# Reading the interface between an antibody and a DUF1007 family protein

Target, a DUF1007 family protein or a domain of one: MQLVKRSALTLFLAVLSFTAQAHPHSFIRLQTQLVSENDRFVALKMRWTMDEITSADLLYDAGDAKPGSEIWKKLAAEVMANVLGQHYFTEVWHNGQKVKFKNRPTEYGMEREAHQAVLTFVLPLAEPQPLSGQTYTFSTFDPTYYVDMSYANDRDASLPQALSTQCSISVHTPTPSEETLSFAQSLDKEDAPPEDMDLGKQFAQKVTVQCQ

Starting antibody Fv: VH: EVQLQQSGPELVQPGASVKISCKTSGYTFLFMKIHWVKQSHGKSLEWIGGIYIGSGSTSYKQSFKDKATLTVDKSSSTAYMELNSLTSEDSAVYYCATPGFQYWGQGTLVTVSA VL: DILLTQSPAILSVSPGERVSFSCRASQSIDDELHWFQQRINGSPRLLIEYATRSASGIPSRFSGSGSGTDFTLTINSVESEDIADYYCQQGLKLPATFGSGTKLEIK

Modelled complex:
């Protein structure tokens, strides 16, 4: 028993050492809530917790500033401008078609949680979408896989309580092929995958919302 | 491991300007900030300022606000620091560094000849 | 500005000895104290982040302790490759500040 545990721990540490030099190089933990108004899907409310390395300078610039202060507002705006340039890293699908977003969030802010920066924003759909009898899927991911964006558990993708009796939500975690995993592990920080490979999508969790 | 490649050593005359480059490789996530640090011979490290690669937004130590100008070229992921009105007190090694000072460039020696 | 005071300026020890470096902040910085090594003709290298956490690839003989205003870097068995200058740096707020450094010499 103990000899097997020691061997497994040693192998695990060796694997971690190799993955420390591969894609992804940054991590974001996702929390996403569907926002509804008048029985229609109107927005996604996002809460992104950045890893400590990505957070370091944002928190350094924030210093001891109070939550909601002008310093925090400027930092949040800085980050949101960059996220907007990447189309929020988010896709929503309905009946085989992408659902469009508005060009800017309705709300956004940033706060400190220990050594991590947490970005919150509301991502509005371009047009309200019907919920009754409908199915939606959405994913948040970086196509290049420089950043791993994932839900820590299924409850981190959620519905408002008012929808709990008529809608369900589930998170599917893909199982990438051994070839895809090996390729991602072979990329150094200066490497880029082929643009048409869409590497990050192969690791992306999919959230399905299904309503009666 | 991140690599920061800085431009080579500079020998300049008093009163001139110099522009130092710092090319980042690999990690270009939207929130990356490049710090600049001065180290005079035999002395400690002194923070000059920092610049966000994505937006070009800058911050400076007060004593360097009129001495240094930080810029970026987003397409090449290269940060620049220009030092103006050079004097012998500006002779130093200048480093660029990634967020949290986790990775450092190799340093650029600037020598201001009397 | 947060001032970091390092002492002593020079430590001279024999190989295999335990050595400790002191850094004191002018105000509480909680755990936002980081340690760097700089060898001759080298760039600074992160050793310890957040007072106690070893950076990736750092030998286990290096450790950090402290919080608030008083911090210590320790090498429990000094090796010849540890000849360097050692700096503390505070990560709490701008402007970023570094200590004056402690030079480690091997007898």
């Amino acid at each position: 028993m103990q000899l097997v545990k020691r061997s497994a721990l040693t192998l695990f540490l060796a694997v971690l050492s190799f993955t420390a030099q591969a894609h992804p190089h940054s991590f974001i933990r996702l929390q996403t809530q569907l926002v509804s108004e008048n029985d229609r899907f109107v927005a996604l409310k996002m809460r992104w917790t950045m890893d400590e390395i990505t957070s370091a300078d944002l928190l350094y610039d924030a210093g001891d500033a109070k939550p909601g202060s002008e310093i925090w507002k400027k930092l949040a705006a800085e980050v949101m401008a960059n996220v907007l340039g990447q189309h929020y890293f988010t896709e929503v699908w309905h009946n085989g078609q992408k659902v469009k977003f508005k060009n800017r969030p309705t709300e956004y802010g940033m706060e400190r949680e220990a050594h991590q920066a947490v970005l919150t924003f509301v991502l509005p759909l371009a047009e309200p979408q019907p919920l009754s009898g409908q199915t939606y899927t959405f994913s948040t991911f970086d196509p290049t896989y420089y950043v791993d964006m994932s839900y820590a558990n299924d409850r981190d993708a959620s519905l408002p309580q008012a929808l709990s009796t008529q809608c369900s939500i589930s998170v599917h975690t893909p199982t990438p092929s051994e070839e895809t995993l090996s390729f991602a592990q072979s990329l150094d920080k200066e490497d880029a995958p082929p643009e048409d490979m869409d590497l990050g999508k192969q690791f992306a969790q999919k959230v399905t919302v299904q309503c009666q | 491991e991140v690599q920061l490649q800085q431009s080579g050593p500079e020998l300049v005359q008093p009163g001139a300007s110099v522009k130092i480059s710092c090319k980042t490789s690999g990690y270009t996530f939207l929130f990356m900030k490049i710090h600049w640090v001065k180290q005079s011979h035999g002395k400690s490290l002194e923070w000059i300022g920092g610049i966000y690669i994505g937006s070009g937004s800058t911050s400076y130590k007060q004593s360097f606000k009129d001495k240094a100008t930080l810029t970026v070229d987003k397409s090449s992921s290269t940060a620049y620091m220009e030092l103006n009105s050079l004097t012998s007190e500006d002779s130093a090694v200048y480093y660029c560094a990634t967020p949290g000072f986790q990775y450092w460039g190799q340093g650029t020696l600037v020598t201001v000849s009397a | 500005d947060i001032l970091l005071t390092q002492s002593p300026a020079i430590l001279s020890v024999s190989p295999g000895e335990r050595v400790s470096f002191s850094c004191r902040a002018s105000q509480s910085i909680d755990d936002e104290l980081h340690w760097f090594q700089q060898r001759i003709n080298g760039s600074p290298r992160l050793l310890i982040e957040y007072a106690t956490r070893s950076a990736s690839g750092i030998p286990s003989r290096f450790s950090g302790s402290g919080s608030g205003t008083d911090f210590t870097l320790t090498i429990n068995s000094v090796e010849s490759e540890d000849i360097a200058d050692y700096y503390c740096q505070q990560g709490l707020k701008l402007p970023a500040t570094f200590g004056s450094g402690t030079k480690l010499e091997i007898k």

The site is largely helical, centred on the target's stretch from Glu52 to Asp61. Around it lie Val79, Asn82 and Lys189 in helices, Met50 and Arg112 in strands, and Asp64, His115 and Tyr146 in loops.

Residues are numbered sequentially along each chain, not by an antibody numbering scheme. All structures and outcomes here are computed, and none is measured. Each mutant is compared with the working design, the best one so far.

## 1. Heavy-chain F31G

Heavy-chain Phe31, in CDR-H1, rests against the target's Met50, Thr54, Leu58 and Val79. What follows when glycine replaces it?

Prediction: The substitution is tolerated, and the working design stays as it is. Gly31 only grazes the target's Asn82, and the antibody shifts its pose. Heavy-chain Leu30 loses its backbone hydrogen bond to Asn82, while light-chain Ala96 gains one to the target's Tyr60. The rearrangement may offset the lost hydrophobic packing.

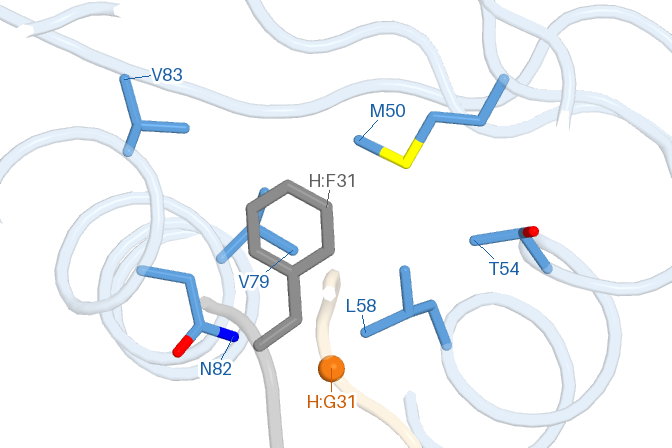
Heavy-chain F31G near the target's Met50, Thr54, Leu58 and Val79, with the old side chain in gray, the new in orange and target residues in blue. Only one of the repeated predictions is pictured each time, with dashes for its possible hydrogen bonds; only those that persist from model to model count as bonds in the text.

## 2. Light-chain E32Y

Light-chain Glu32, in CDR-L1, makes only glancing contact with the target's Arg112 and His115. How does tyrosine fare here?

Prediction: Computed binding goes up, and this mutant becomes the working design. Tyr32 hydrogen-bonds to Arg112 and lies against His115. A ring tipped with a hydroxyl can serve both partners, which probably outweighs the heavy-chain contacts lost with the target's Asp57, Glu78 and Lys189.

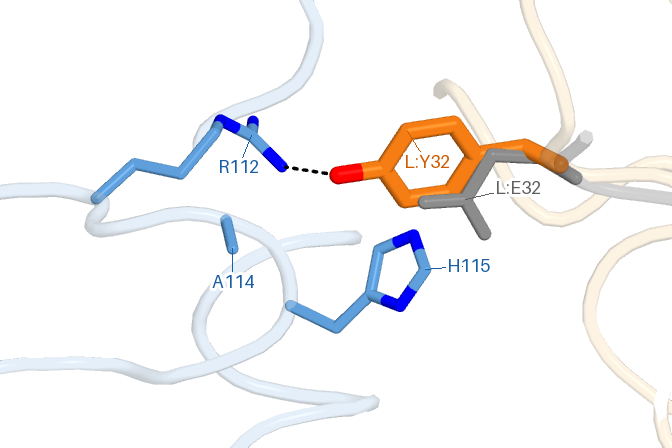
Light-chain E32Y with the target's Arg112, Ala114 and His115.

## 3. Light-chain Y50E

Light-chain Tyr50, in CDR-L2, also leans on the target's His115. What is the effect of glutamate?

Prediction: The substitution is expected to impair binding and is set aside. Glu50 still touches His115 but brings a negative charge close to the target's Glu52. Repulsion and the missing aromatic surface may both contribute.

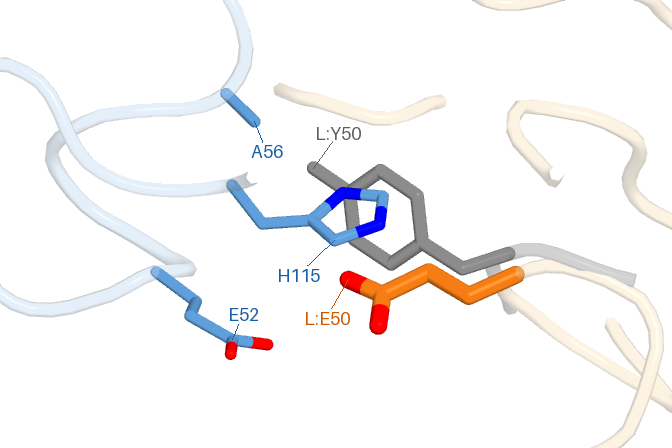
Light-chain Y50E with the target's Glu52, Ala56 and His115.

## 4. Light-chain Q89Y

Light-chain Gln89, in CDR-L3, hydrogen-bonds to the target's Tyr60. What happens with tyrosine in its place?

Prediction: The complex is predicted to be greatly destabilized, so Gln89 stays. Tyr89 finds no lasting target contact, and light-chain Gln90 also loses its backbone hydrogen bond to Tyr60. The bulky ring likely disturbs the fit around that target residue, and new hydrogen bonds elsewhere do not compensate.

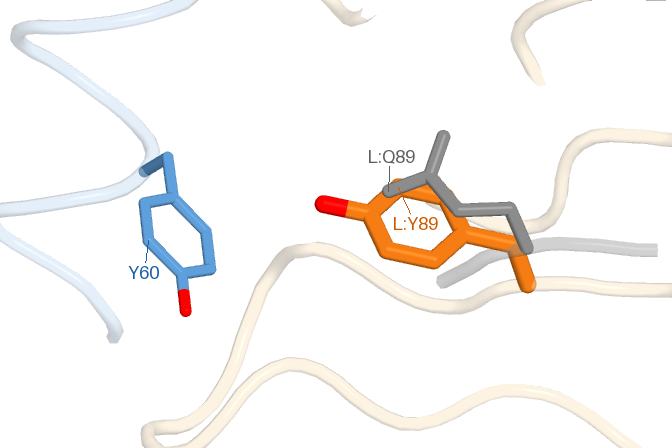
Light-chain Q89Y with the target's Tyr60.

## 5. Light-chain Y50D

The working design still has light-chain Tyr50 against the target's His115. How does aspartate compare?

Prediction: Computed binding goes down, and Tyr50 is retained. Asp50 touches His115 and even hydrogen-bonds to it, though heavy-chain Tyr52 loses packing against the target's Leu58 and Asp61. Since both acids fare worse, this position seems to prefer a neutral aromatic ring to a carboxylate.

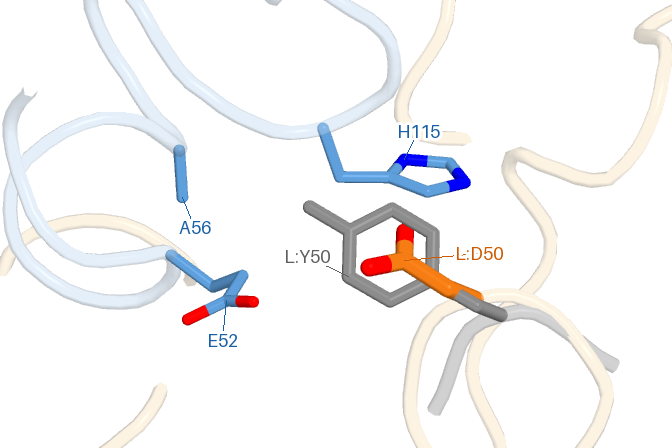
Light-chain Y50D with the target's Glu52, Ala56 and His115.

## 6. Heavy-chain F101Y

Heavy-chain Phe101, in CDR-H3, just brushes the target's Tyr60. What does adding a hydroxyl do?

Prediction: It is predicted to be severely damaging and is not kept. Tyr101 has no consistent target contact, and light-chain Gln89 and Gln90 both lose their hydrogen bonds to Tyr60. As in mutant 4, added bulk may disrupt a snug pocket, here formed where the antibody chains meet.

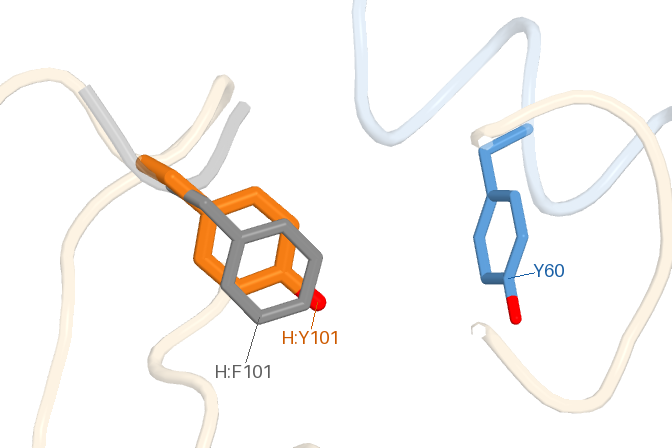
Heavy-chain F101Y with the target's Tyr60.

## 7. Heavy-chain P99N

Heavy-chain Pro99, in CDR-H3, sits against the target's Ile53. How does the complex respond to asparagine?

Prediction: The substitution is predicted to boost binding and joins E32Y in the working design. Asn99 keeps the Ile53 contact and adds a backbone hydrogen bond to the target's Asp57, while heavy-chain Phe101 settles against the target's Tyr60. Removing proline frees a backbone NH and relaxes the loop, either of which could help.

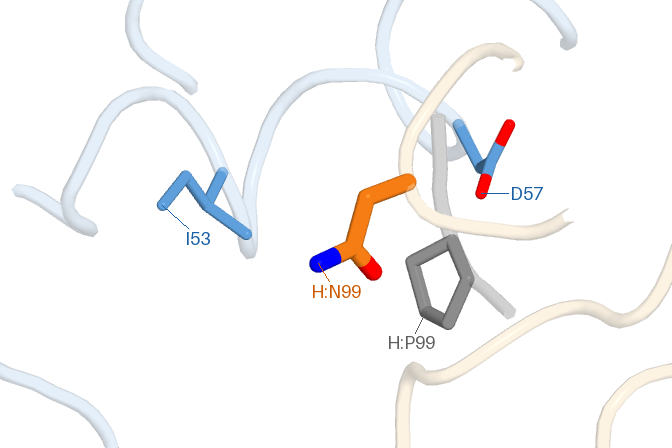
Heavy-chain P99N with the target's Ile53 and Asp57.

## 8. Light-chain K93L

Light-chain Lys93, in CDR-L3, touches the target's Gly63 and forms a salt bridge with its Asp64. What does leucine change?

Prediction: Computed binding holds about level, and Lys93 remains. Leu93 lies against both target residues without the salt bridge. That charge pair may be worth little, or the new packing may make up for it.

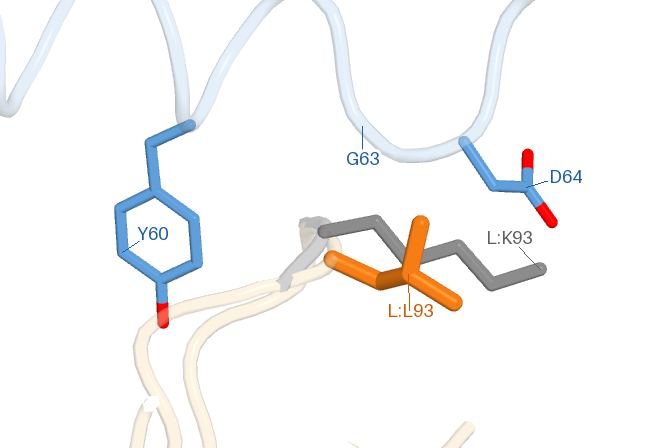
Light-chain K93L with the target's Tyr60, Gly63 and Asp64.

## 9. Light-chain Q27Y

Light-chain Gln27, in CDR-L1, has no persistent contact with the target. What comes of tyrosine here?

Prediction: The substitution is tolerated but not adopted. Tyr27 reaches the target's Asp64 with a hydrogen bond. At the rim of the interface, such a bond probably does little more than replace one to water.

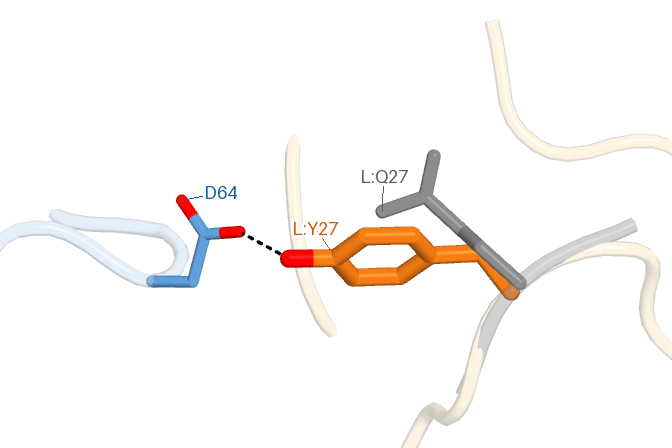
Light-chain Q27Y with the target's Asp64.

## 10. Heavy-chain G100S

Heavy-chain Gly100, in CDR-H3, hydrogen-bonds through its backbone to the target's Asp57. How does serine fare?

Prediction: Modelled binding is essentially unchanged, so Gly100 stays. Ser100 preserves the bond and touches the target's Ala56, but heavy-chain Asn99 loses its own backbone bond to Asp57. Gain and loss may cancel.

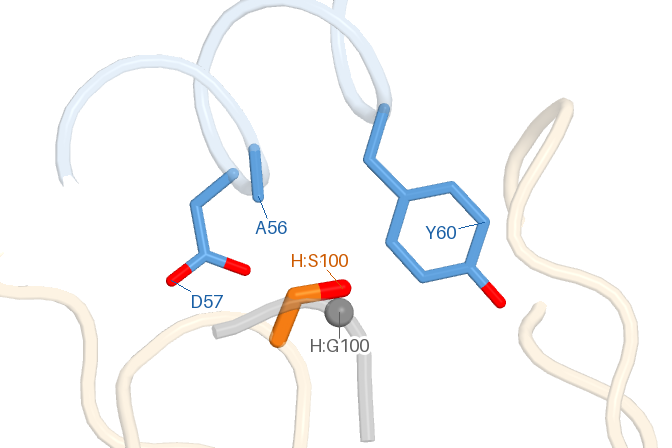
Heavy-chain G100S with the target's Ala56, Asp57 and Tyr60.

## 11. Heavy-chain Y27W

Heavy-chain Tyr27, in CDR-H1, skims the target's Lys189. What difference does tryptophan make?

Prediction: Very little changes in computed binding, and the working design keeps Tyr27. Trp27 rests on the target's Ser26 and Tyr146. The contacts do not explain why this added packing brings no gain.

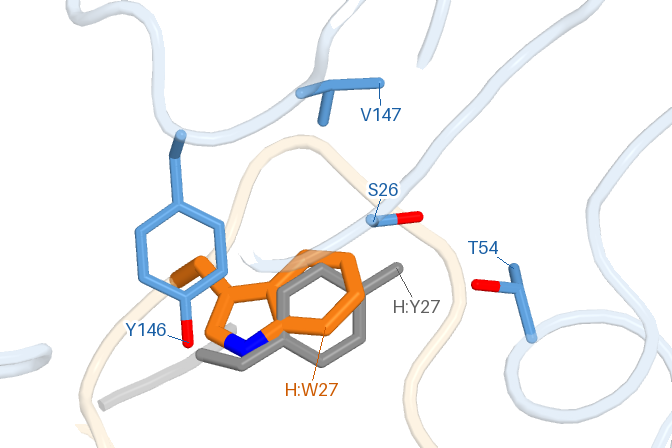
Heavy-chain Y27W with the target's Ser26 and Tyr146, the old binder laid onto the new pose.

## 12. Heavy-chain G26K

Heavy-chain Gly26, in CDR-H1, has no regular target partner in the working design. What happens with lysine?

Prediction: It is predicted to be neutral and is left out. Lys26 touches the target's Glu190 without forming a salt bridge. A flexible side chain at the edge probably stays too exposed to contribute much.

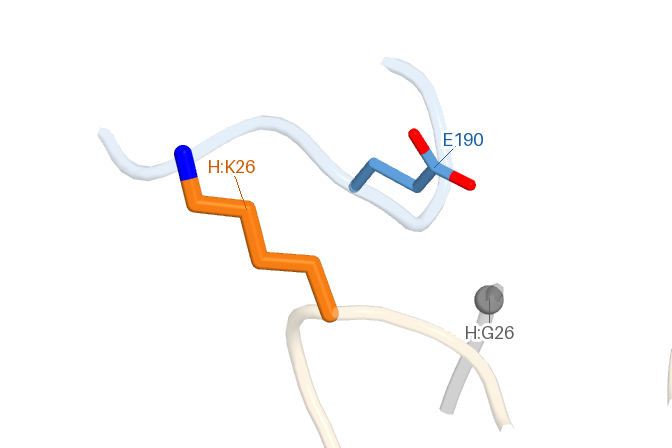
Heavy-chain G26K with the target's Glu190, the old binder laid onto the new pose.

## 13. Light-chain Q27L

Light-chain Gln27 still makes no sustained contact with the target. What is the effect of leucine?

Prediction: Computed binding scarcely moves, and Gln27 is retained. Leu27 does not engage the target either. With glutamine, tyrosine and leucine all faring alike, this position appears permissive.

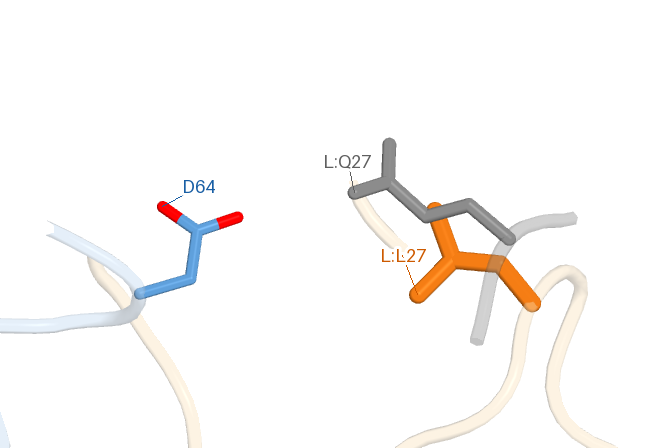
Light-chain Q27L with the target's Asp64.

## 14. Heavy-chain K33R

Heavy-chain Lys33, in CDR-H1, lies against the target's Asp57 and forms a salt bridge with its Asp61. How does arginine compare?

Prediction: The substitution is predicted to stabilize the complex and enters the working design. Arg33 forms salt bridges with both aspartates and hydrogen-bonds to the backbone of Asp57. Its broad guanidinium group probably spans these acids, one helical turn apart, better than lysine's single amine. The gain comes even though heavy-chain Asn99 loses its backbone bond to Asp57 and heavy-chain Phe101 its packing on the target's Tyr60.

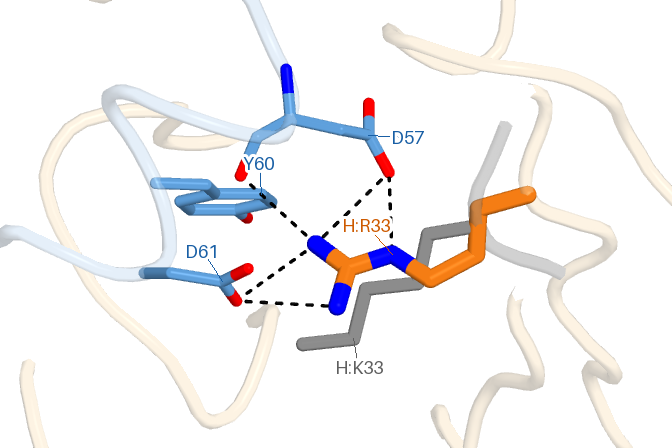
Heavy-chain K33R with the target's Asp57, Tyr60 and Asp61.

## The resulting design

The best design overall combines light-chain E32Y with heavy-chain P99N+K33R. It is predicted to bind far better than the starting antibody, with a confidently modelled interface.

Its sequence: VH: EVQLQQSGPELVQPGASVKISCKTSGYTFLFMRIHWVKQSHGKSLEWIGGIYIGSGSTSYKQSFKDKATLTVDKSSSTAYMELNSLTSEDSAVYYCATNGFQYWGQGTLVTVSA VL: DILLTQSPAILSVSPGERVSFSCRASQSIDDYLHWFQQRINGSPRLLIEYATRSASGIPSRFSGSGSGTDFTLTINSVESEDIADYYCQQGLKLPATFGSGTKLEIK

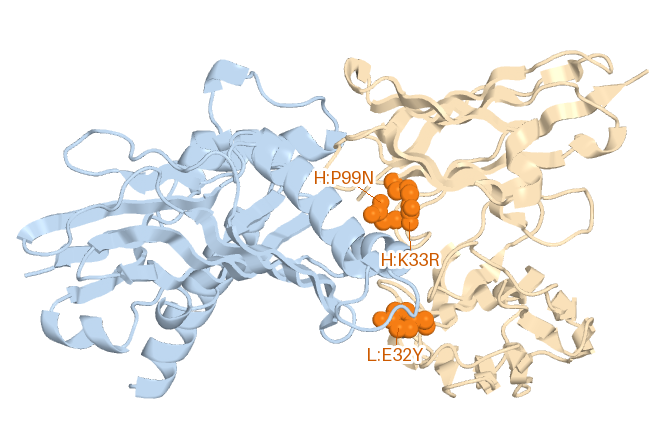
The whole final complex, with the target in pale blue, the binder in pale orange and side chains that differ from the start as orange spheres.

## What this target wants from a binder

The predictions favor a close fit to the target's Asp57, Tyr60 and Asp61. The two acids suit arginine at heavy-chain 33, supported by hydrogen bonds from heavy-chain His35, Tyr52 and the Gly100 backbone. Asparagine is preferred to proline at heavy-chain 99. Around the target's Tyr60, the models favor keeping light-chain Gln89 and heavy-chain Phe101, while its His115 suits tyrosines at light-chain 32 and 50, the former also reaching its Arg112.

The changes predicted to hurt are tyrosine at light-chain 89 or heavy-chain 101, which is especially costly, and acids at light-chain 50. Substitutions tried at light-chain 27 and 93 and heavy-chain 26, 27, 31 and 100 make little computed difference, so an extra contact alone is no assurance of a better design.